Engineering an antibody Fv against the Clp R domain of ClpB

The target was the Clp R domain of the chaperone protein ClpB from Wolinella succinogenes.

Target sequence: FEKMTHQLRETLEQALSLALHAKNPEVDLPHMAWALLINSTSILNQALNKMGVDKSALELEAKSLVDRLPQSSSLTKENIKISKRLADSLTQAEALGVKGGDKFIAVDTWLLANLKEEPLKSLFSKYLDVNELKKNLESIRGG

Starting Fv, numbered sequentially along its heavy (H:) and light (L:) chains: VH: QVQLVQSGAEVKKPGASVKVSCKASGYTSDFLFIHWVRQAPGQGLEWMGYINVKLRITKYNEKFKGKATMTSDTSASTAYMELSSLRSDDTAVYYCARSVGLLKILEYWGQGTTVTVSS VL: DIVMTQSPSTLSASVGDRVTITCKASQSISSSLAWYQQKPGKAPKLLISDASTLQSGVPSRFSGSGSGTEFTLTISSLQPDDFATYFCQQYFSETLTFGQGTKLEIK

Here is the predicted structure of the unmutated complex.
């Protein structure tokens, strides 16, 4: 059956677009983070707003992480791949969601499952308390 | 060059099953989705669902849940659709079609596989 | 499901005519609409996406317009190669739906 919510699919689509524009041969965790940050209505930005955190610094850091990823001049939409750590992140989110009784992987579940994995951990901990971010994500969704 | 090549025509009796294949030439992206679309004789197009071969993300049209099962073989770059408990009104041309990313615009189409169910 | 209703079901026209095919959605789909051309015995061919974006290799006599619930496909000067069946398709919702088709026949 369907495994992703509409918002997670949109995030993955935006991450794909960012990777294609940057000529990155793999869609990776920095692209996902960047996609969530540039979407002002994402659950991540809602949590950051509640915490009073300025997303501008996080957005620049996510872009900097993307800028350091490998590039290929031969990249097309016909040959772009998913990185191992992005694929693993979706597996981790699925496992967390199943444990909580969810039938779909939501963006909040994906974040909660992966915030302690690099490079997400370093991206966020530089500018905020990750435990507080987790609390706000849990609060906004209510479970 | 991207191409979708489907398996050949099938003639089946009611109650049987059929498995249609769709092989993607030049299929190297992890973000290609294979959709299945049916067209009964003299009828319009009906979307049945999609599968991403690598990510194993599927979506079925509710109308075809229990009738259709979509699977894939990543090493062969091939998507499959199996139809079970065939009835005469399953007689149709079955197309595979490809989209890139999660936009559901069907850019490339296979040649179609005719499935005929007759008693 | 979002129901897509095309009109007319059949259209007879001559080479050189301007023809218009209408597609109505049962709810707003913004601009998430595609048009396909299908000739007998062939798979559909994508003509237009995003209501008005012409696909590469499609002749400029084809155009699309509309948003929300009402959309049109226009062929400004009909050519012999244009006699076919045309389908609209929405991709706004997670369940894709097609219009029932418009058969364009030579008069």
């Amino acid at each position: 059956f369907e495994k992703m919510t509409h918002q997670l699919r949109e995030t993955l689509e935006q991450a794909l677009s960012l990777a294609l524009h940057a000529k990155n041969p793999e869609v990776d965790l920095p692209h996902m983070a960047w996609a969530l940050l540039i979407n002002s209505t994402s659950i991540l930005n809602q949590a950051l707003n509640k915490m009073g955190v300025d997303k501008s610094a996080l957005e620049l850091e996510a872009k900097s992480l993307v800028d350091r990823l490998p590039q290929s001049s031969s990249l097309t939409k016909e040959n772009i791949k998913i990185s191992k750590r992005l694929a693993d992140s979706l597996t981790q989110a699925e496992a967390l969601g199943v444990k909580g009784g969810d039938k779909f992987i939501a963006v909040d579940t994906w974040l909660l499952a992966n915030l302690k994995e690099e490079p997400l951990k370093s991206l966020f901990s530089k500018y905020l308390d990750v435990n507080e971010l987790k609390k706000n994500l849990e609060s906004i969704r209510g479970g | 060059q991207v191409q979708l090549v489907q398996s050949g025509a099938e003639v089946k009796k009611p109650g049987a099953s059929v498995k249609v294949s769709c092989k993607a030439s030049g299929y190297t992206s992890d973000f290609l989705f294979i959709h299945w679309v049916r067209q009964a004789p003299g009828q319009g197009l009906e979307w049945m669902g999609y599968i991403n071969v690598k990510l194993r993300i599927t979506k079925y049209n509710e109308k075809f849940k229990g009738k259709a099962t979509m699977t894939s073989d990543t090493s062969a770059s091939t998507a499959y659709m199996e139809l079970s408990s065939l009835r005469s009104d399953d007689t149709a041309v079955y197309y595979c079609a490809r989209s890139v990313g999660l936009l559901k615009i069907l850019e490339y189409w296979g040649q179609g596989t005719t499935v005929t169910v007759s008693s | 499901d979002i129901v897509m209703t095309q009109s007319p079901s059949t259209l007879s026209a001559s080479v050189g005519d301007r023809v218009t095919i209408t597609c109505k959605a049962s709810q707003s789909i913004s601009s998430s609409l595609a048009w396909y051309q299908q000739k007998p015995g062939k798979a559909p061919k994508l003509l237009i996406s995003d209501a008005s974006t012409l696909q590469s290799g499609v002749p400029s006599r084809f155009s699309g317009s509309g948003s929300g619930t009402e959309f049109t496909l226009t062929i400004s000067s009909l050519q012999p190669d244009d006699f076919a069946t045309y389908f609209c398709q929405q991709y706004f919702s997670e369940t894709l739906t097609f219009g029932q088709g418009t058969k364009l026949e030579i008069k």

Every structure and outcome described here was a computed prediction, and none was measured at the bench.

The first variant paired H:I57L with H:T58I in CDR-H2, and its predicted affinity was far higher than the starting design's. H:Leu57 lay against target Met4, as isoleucine had. H:Thr58 had only grazed target Glu2, whereas H:Ile58 packed against target Phe1, and H:Lys54 gained contact with target Ile82. Better burial of nonpolar surface may explain the gain, although neither swap was tested alone. This variant became the incumbent, the design on which further swaps were made and judged.

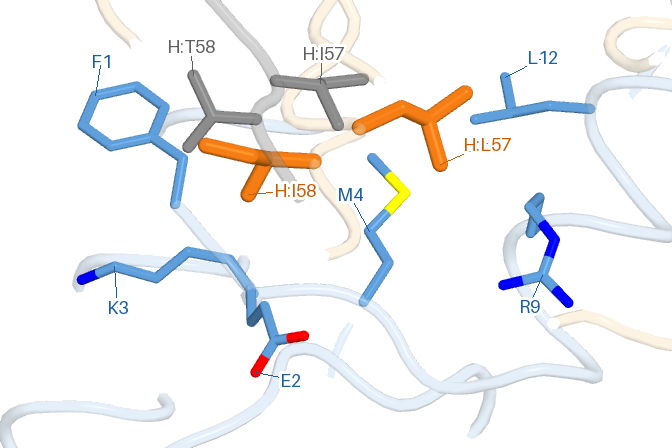
H:I57L and H:T58I near target Phe1, Glu2 and Met4, with old side chains in gray, new ones in orange and target residues in blue. Each close-up shows one of several predicted models, with close polar atoms joined by dashes; a bond that most other predictions lack is treated as absent in the text.

Combining H:L103Y and H:E107D in CDR-H3 with L:S32Y in CDR-L1 left predicted affinity about the same. H:Tyr103 hydrogen-bonded to target Glu10 and rested on target Glu13, which leucine had hardly reached. H:Asp107, however, lost the salt bridge to target Lys77, and L:Tyr32 merely brushed target Glu10. Gains and losses may have cancelled, and the incumbent stayed.

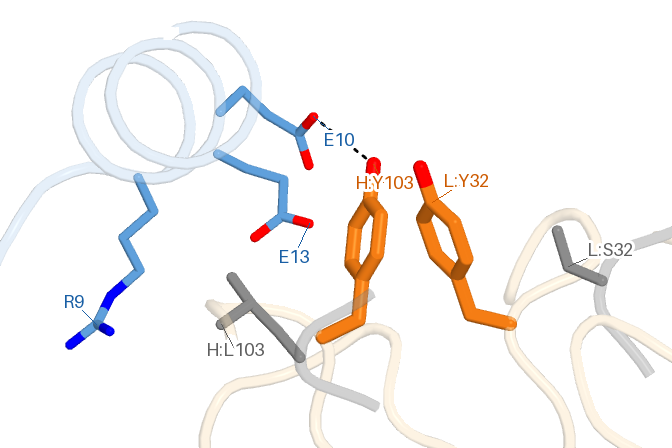
H:L103Y and L:S32Y with target Arg9, Glu10 and Glu13.

The CDR-H2 swap H:L55Y was expected to hurt greatly. H:Leu55 had packed against target Ile82, but with tyrosine the binder could not be placed reliably. Perhaps this nonpolar spot lacked room for a larger ring with a polar tip. Leucine was retained.

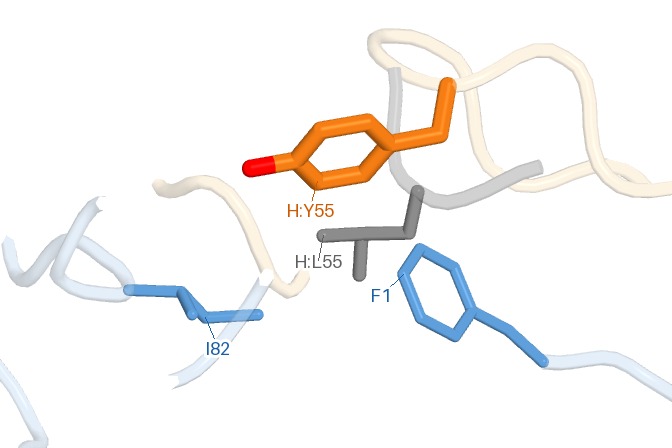
H:L55Y with target Phe1 and Ile82, the old binder superimposed on the new pose.

On its own, H:E107D was expected to help slightly. H:Glu107 had formed a salt bridge with target Lys77 while sitting close to the like charge of target Glu78. The shorter aspartate kept only a glancing contact with that lysine, so relief from repulsion may have just outweighed the lost bridge. The swap was carried forward.

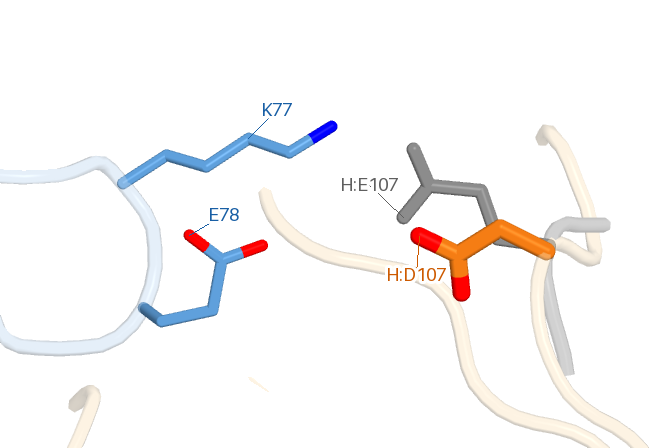
H:E107D beside target Lys77 and Glu78.

With H:L103Y and H:K104L in CDR-H3 and L:F92L in CDR-L3, predicted affinity was slightly higher. H:Tyr103 preserved leucine's contact with target Glu13 and added packing and a hydrogen bond to target Glu10, a natural partner for its hydroxyl. H:Leu104 and L:Leu92, replacing residues without steady contacts, both grazed target Arg9, and the latter also brushed target His6. The credit could not be divided, and all three swaps entered the incumbent.

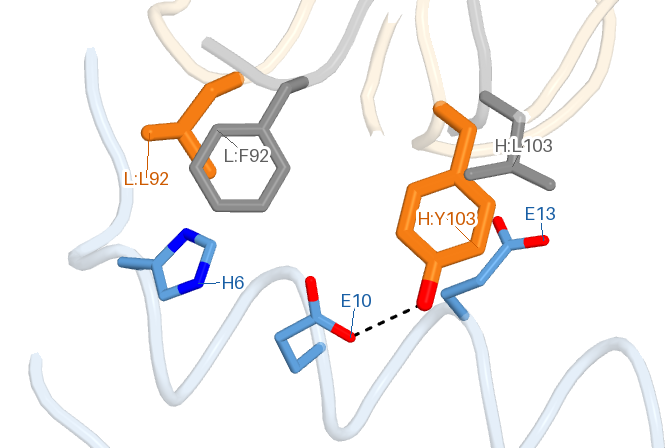
H:L103Y and L:F92L with target His6, Glu10 and Glu13.

The next variant, H:L104D, had far lower predicted affinity. Aspartate turned a faint contact with target Arg9 into a salt bridge, but in CDR-H1, H:Phe31 lost its packing against target Leu12 and Lys81, and H:Thr28 lost a hydrogen bond to that lysine. The new charge pair may have shifted the binder off more valuable contacts. The swap was dropped.

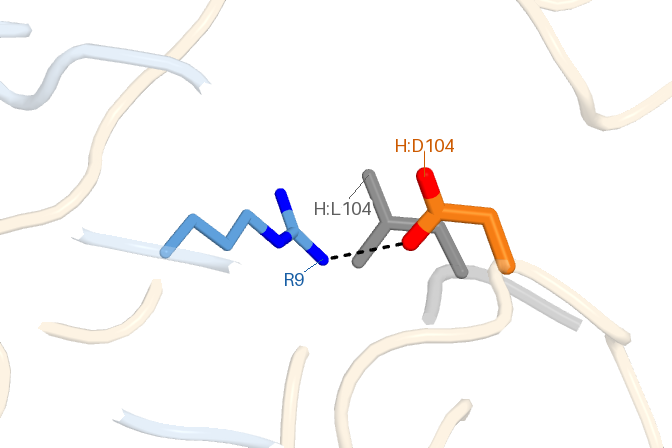
H:L104D beside target Arg9.

Predicted affinity was lower with H:L102Q in CDR-H3. H:Leu102 had nestled against Arg9, Leu12 and Glu13 on a target helix, its backbone hydrogen-bonding to the glutamate. Glutamine kept only the packing against target Glu13, suggesting that a polar amide was a poor match for the hydrocarbon surface there. The incumbent kept its leucine.

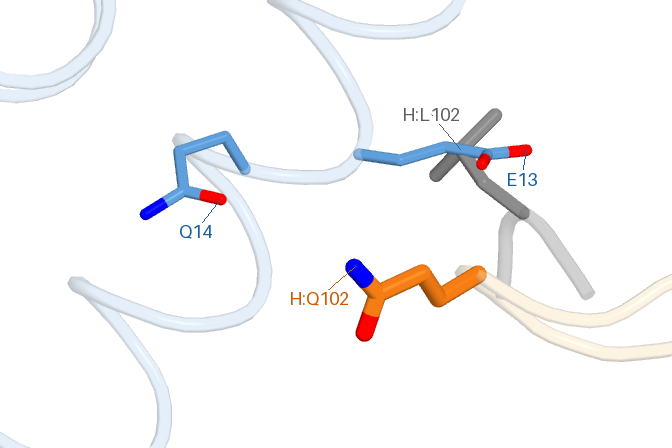
H:L102Q with target Glu13 and Gln14, the old binder superimposed on the new pose.

The CDR-L3 swap L:E94D made little difference to predicted affinity. Like glutamate, aspartate packed against target Arg9 and formed a salt bridge with it, so either acid seemed able to reach. The incumbent was unchanged.

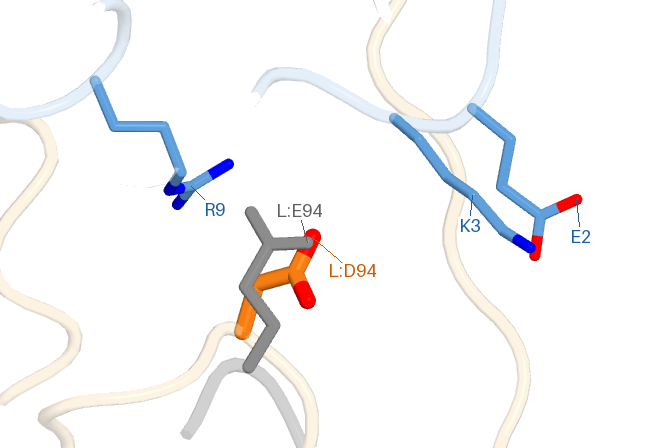
L:E94D with target Glu2, Lys3 and Arg9.

Together, H:R56G, H:Y103E and H:D107E were expected neither to help nor to hurt. Glycine gave up the hydrogen bond from H:Arg56 to target Thr91, and H:Glu103 traded the tyrosine's contacts for a like charge near target Glu13. H:Glu107 regained both its bridge to target Lys77 and its closeness to target Glu78. New contacts elsewhere, including a backbone hydrogen bond between H:Ile58 and target Phe1, may have offset the losses. None of the swaps was kept.

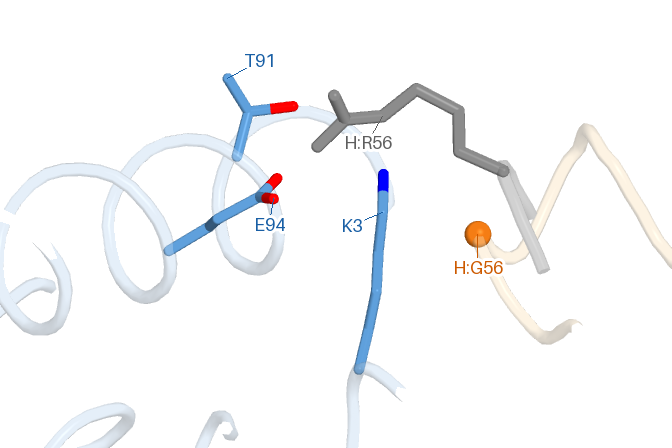
H:R56G with target Lys3, Thr91 and Glu94.

H:K59Q, in CDR-H2, lowered predicted affinity. It removed a positive charge near target Lys3 and gained a backbone hydrogen bond with target Glu2, both apparently favorable. Farther away, though, H:Thr28 lost its backbone bond with target Glu78, and H:Tyr103 its packing against target Glu10. The local contacts did not explain the decline, and lysine stayed.

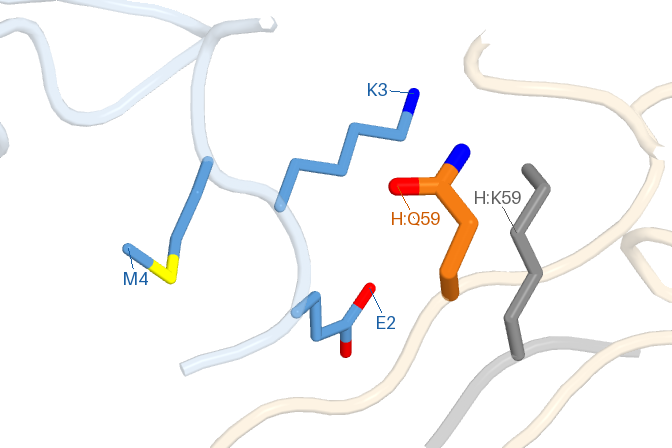
H:K59Q with target Glu2, Lys3 and Met4.

A variant carrying H:V100D, H:L102I and L:E94D had far lower predicted affinity and was discarded. No dependable pose emerged, leaving the new contacts unknown. In the incumbent, H:Val100 lay against target Lys77 and H:Leu102 against the helix around target Leu12. Since L:E94D alone had been neutral, suspicion fell on the added charge or the altered branching in CDR-H3, which could not be separated.

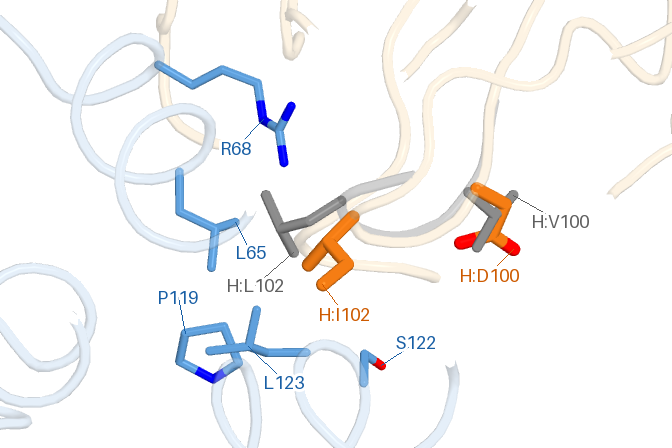
H:L102I and H:V100D with target Leu65, Arg68, Pro119, Ser122 and Leu123, the old binder superimposed on the new pose.

The swap H:K59D was expected to hurt. It replaced the repulsion from target Lys3 with a salt bridge, yet hydrogen bonds from H:Thr28 to target Glu78 and from H:Tyr103 to target Glu10 disappeared. As with glutamine, a better local pairing may have come at the expense of the wider fit. H:Lys59 again remained.

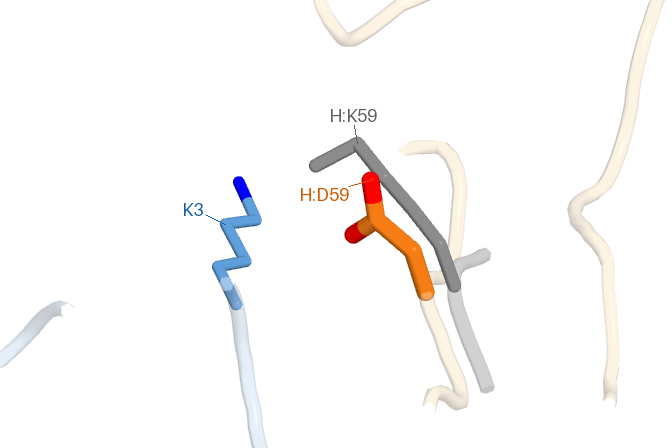
H:K59D beside target Lys3.

With H:T28W in CDR-H1, predicted affinity was much lower. The backbone of H:Thr28 had hydrogen-bonded to target Glu78 and Lys81, whereas tryptophan only skimmed them, and nearby H:Ser29 and H:Phe31 lost packing too. The broad, rigid indole probably disturbed the close approach of the two loops. Threonine was kept.

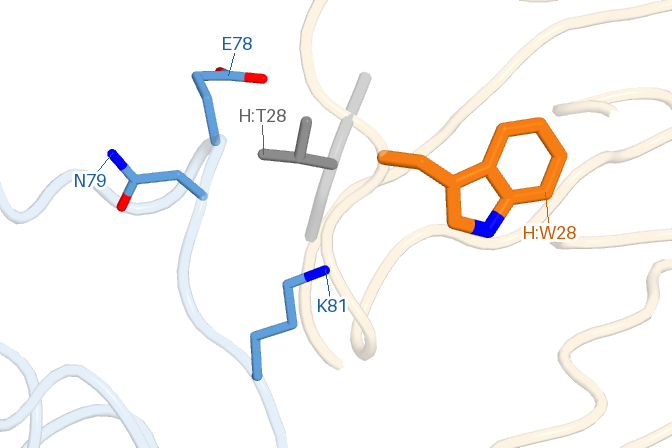
H:T28W with target Glu78, Asn79 and Lys81.

Pairing H:S29N with H:L102R was expected to hurt severely. H:Ser29 had hydrogen-bonded to the target backbone at Lys77 and Ile80, and H:Leu102 had touched target Arg9 and Leu12, but the variant's pose was too uncertain to interpret. Asparagine may have been too large for the serine's niche, or arginine ill suited to a partly nonpolar site beside another arginine. Both swaps were set aside.

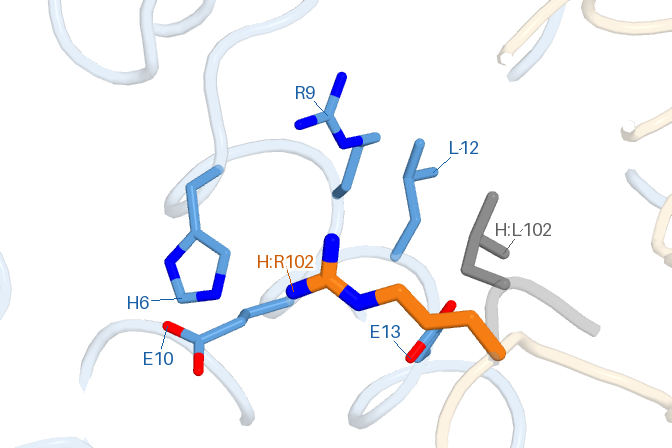
H:L102R with target His6, Arg9, Glu10, Leu12 and Glu13.

The combination of H:T28D, H:S29D and H:R98H gave far lower predicted affinity. All three original residues had engaged target Glu78, two through their backbones and H:Arg98 through a salt bridge. Adding two acids and removing a positive charge near that glutamate plausibly caused repulsion, though there was no trustworthy pose to confirm it. The incumbent stood.

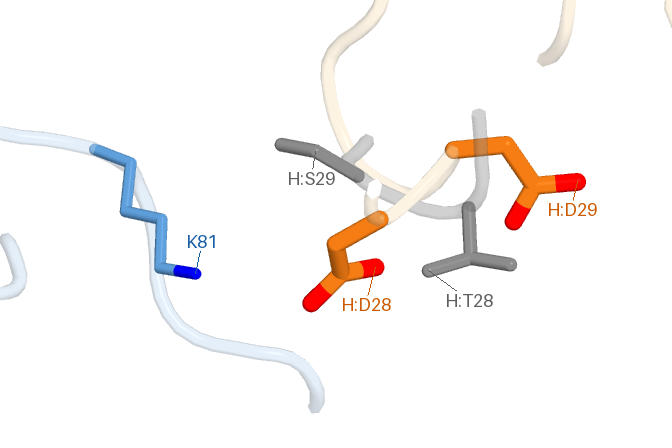
H:S29D and H:T28D with target Lys81, the old binder superimposed on the new pose.

After H:G26K and H:T28R, predicted affinity was essentially unchanged. H:Lys26 lost glycine's faint contact with target Glu78, while H:Arg28 preserved both backbone hydrogen bonds to target Glu78 and Lys81. That position thus appeared to accept a long, flexible side chain as long as its backbone stayed in place. Neither swap was adopted.

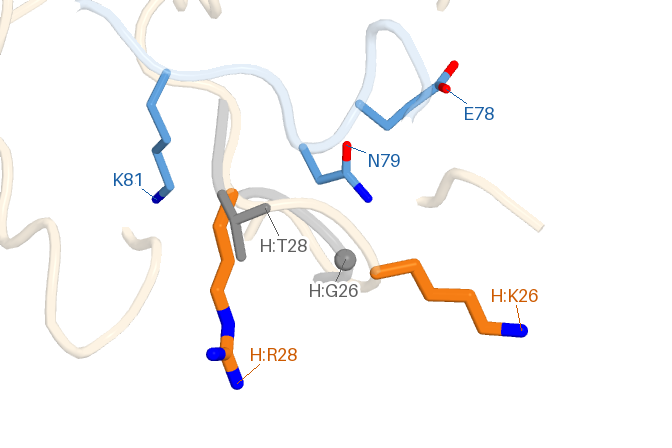
H:T28R and H:G26K with target Glu78, Asn79 and Lys81.

Taken alone, H:R98H in CDR-H3 was expected to hurt greatly. Histidine, shorter and mostly uncharged, made no steady contact where arginine had bridged to target Glu78, and H:Tyr103 also lost its hold on target Glu10. This suggested that the bridge helped seat the whole loop, and arginine was retained.

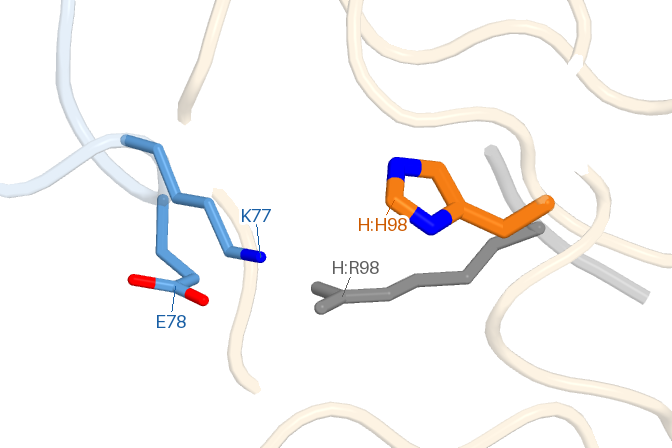
H:R98H beside target Lys77 and Glu78.

The best design overall carried H:I57L, H:T58I, H:L103Y, H:K104L, H:E107D and L:F92L. Its predicted affinity was far higher than that of the starting Fv, and its interface was modelled with moderate confidence.

Final sequence: VH: QVQLVQSGAEVKKPGASVKVSCKASGYTSDFLFIHWVRQAPGQGLEWMGYINVKLRLIKYNEKFKGKATMTSDTSASTAYMELSSLRSDDTAVYYCARSVGLYLILDYWGQGTTVTVSS VL: DIVMTQSPSTLSASVGDRVTITCKASQSISSSLAWYQQKPGKAPKLLISDASTLQSGVPSRFSGSGSGTEFTLTISSLQPDDFATYFCQQYLSETLTFGQGTKLEIK

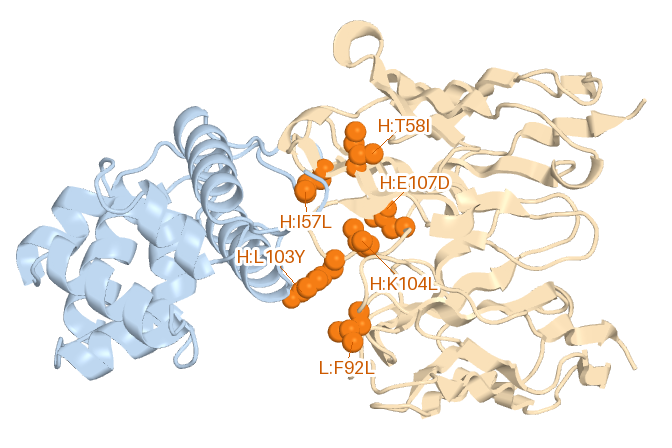
The whole final complex, with the target in pale blue, the binder in pale orange and side chains that differ from the start as orange spheres.

Taken together, the predictions favored a binder whose CDR-H1 lay closely along the target loop from Lys77 to Ile82. That fit drew on backbone hydrogen bonds from H:Thr28, the small H:Ser29 and H:Asp30, with the aromatic H:Phe31 against target Leu12, Leu16 and Val27 and the long, positive H:Arg98 paired with target Glu78. They also favored leucine at H:55 and H:102, and the nonpolar pair H:Leu57 and H:Ile58 near the target's N terminus. Either acid at L:94 served target Arg9, and small predicted gains came from aspartate at H:107 and from H:Tyr103, H:Leu104 and L:Leu92 as a group.

The predictions argued against bulky rings at H:28 and H:55, a polar side chain at H:102, and the loss of H:Arg98 or H:Lys59. They also disfavored aspartate at H:59 or H:104, where a new salt bridge came with the loss of established contacts elsewhere.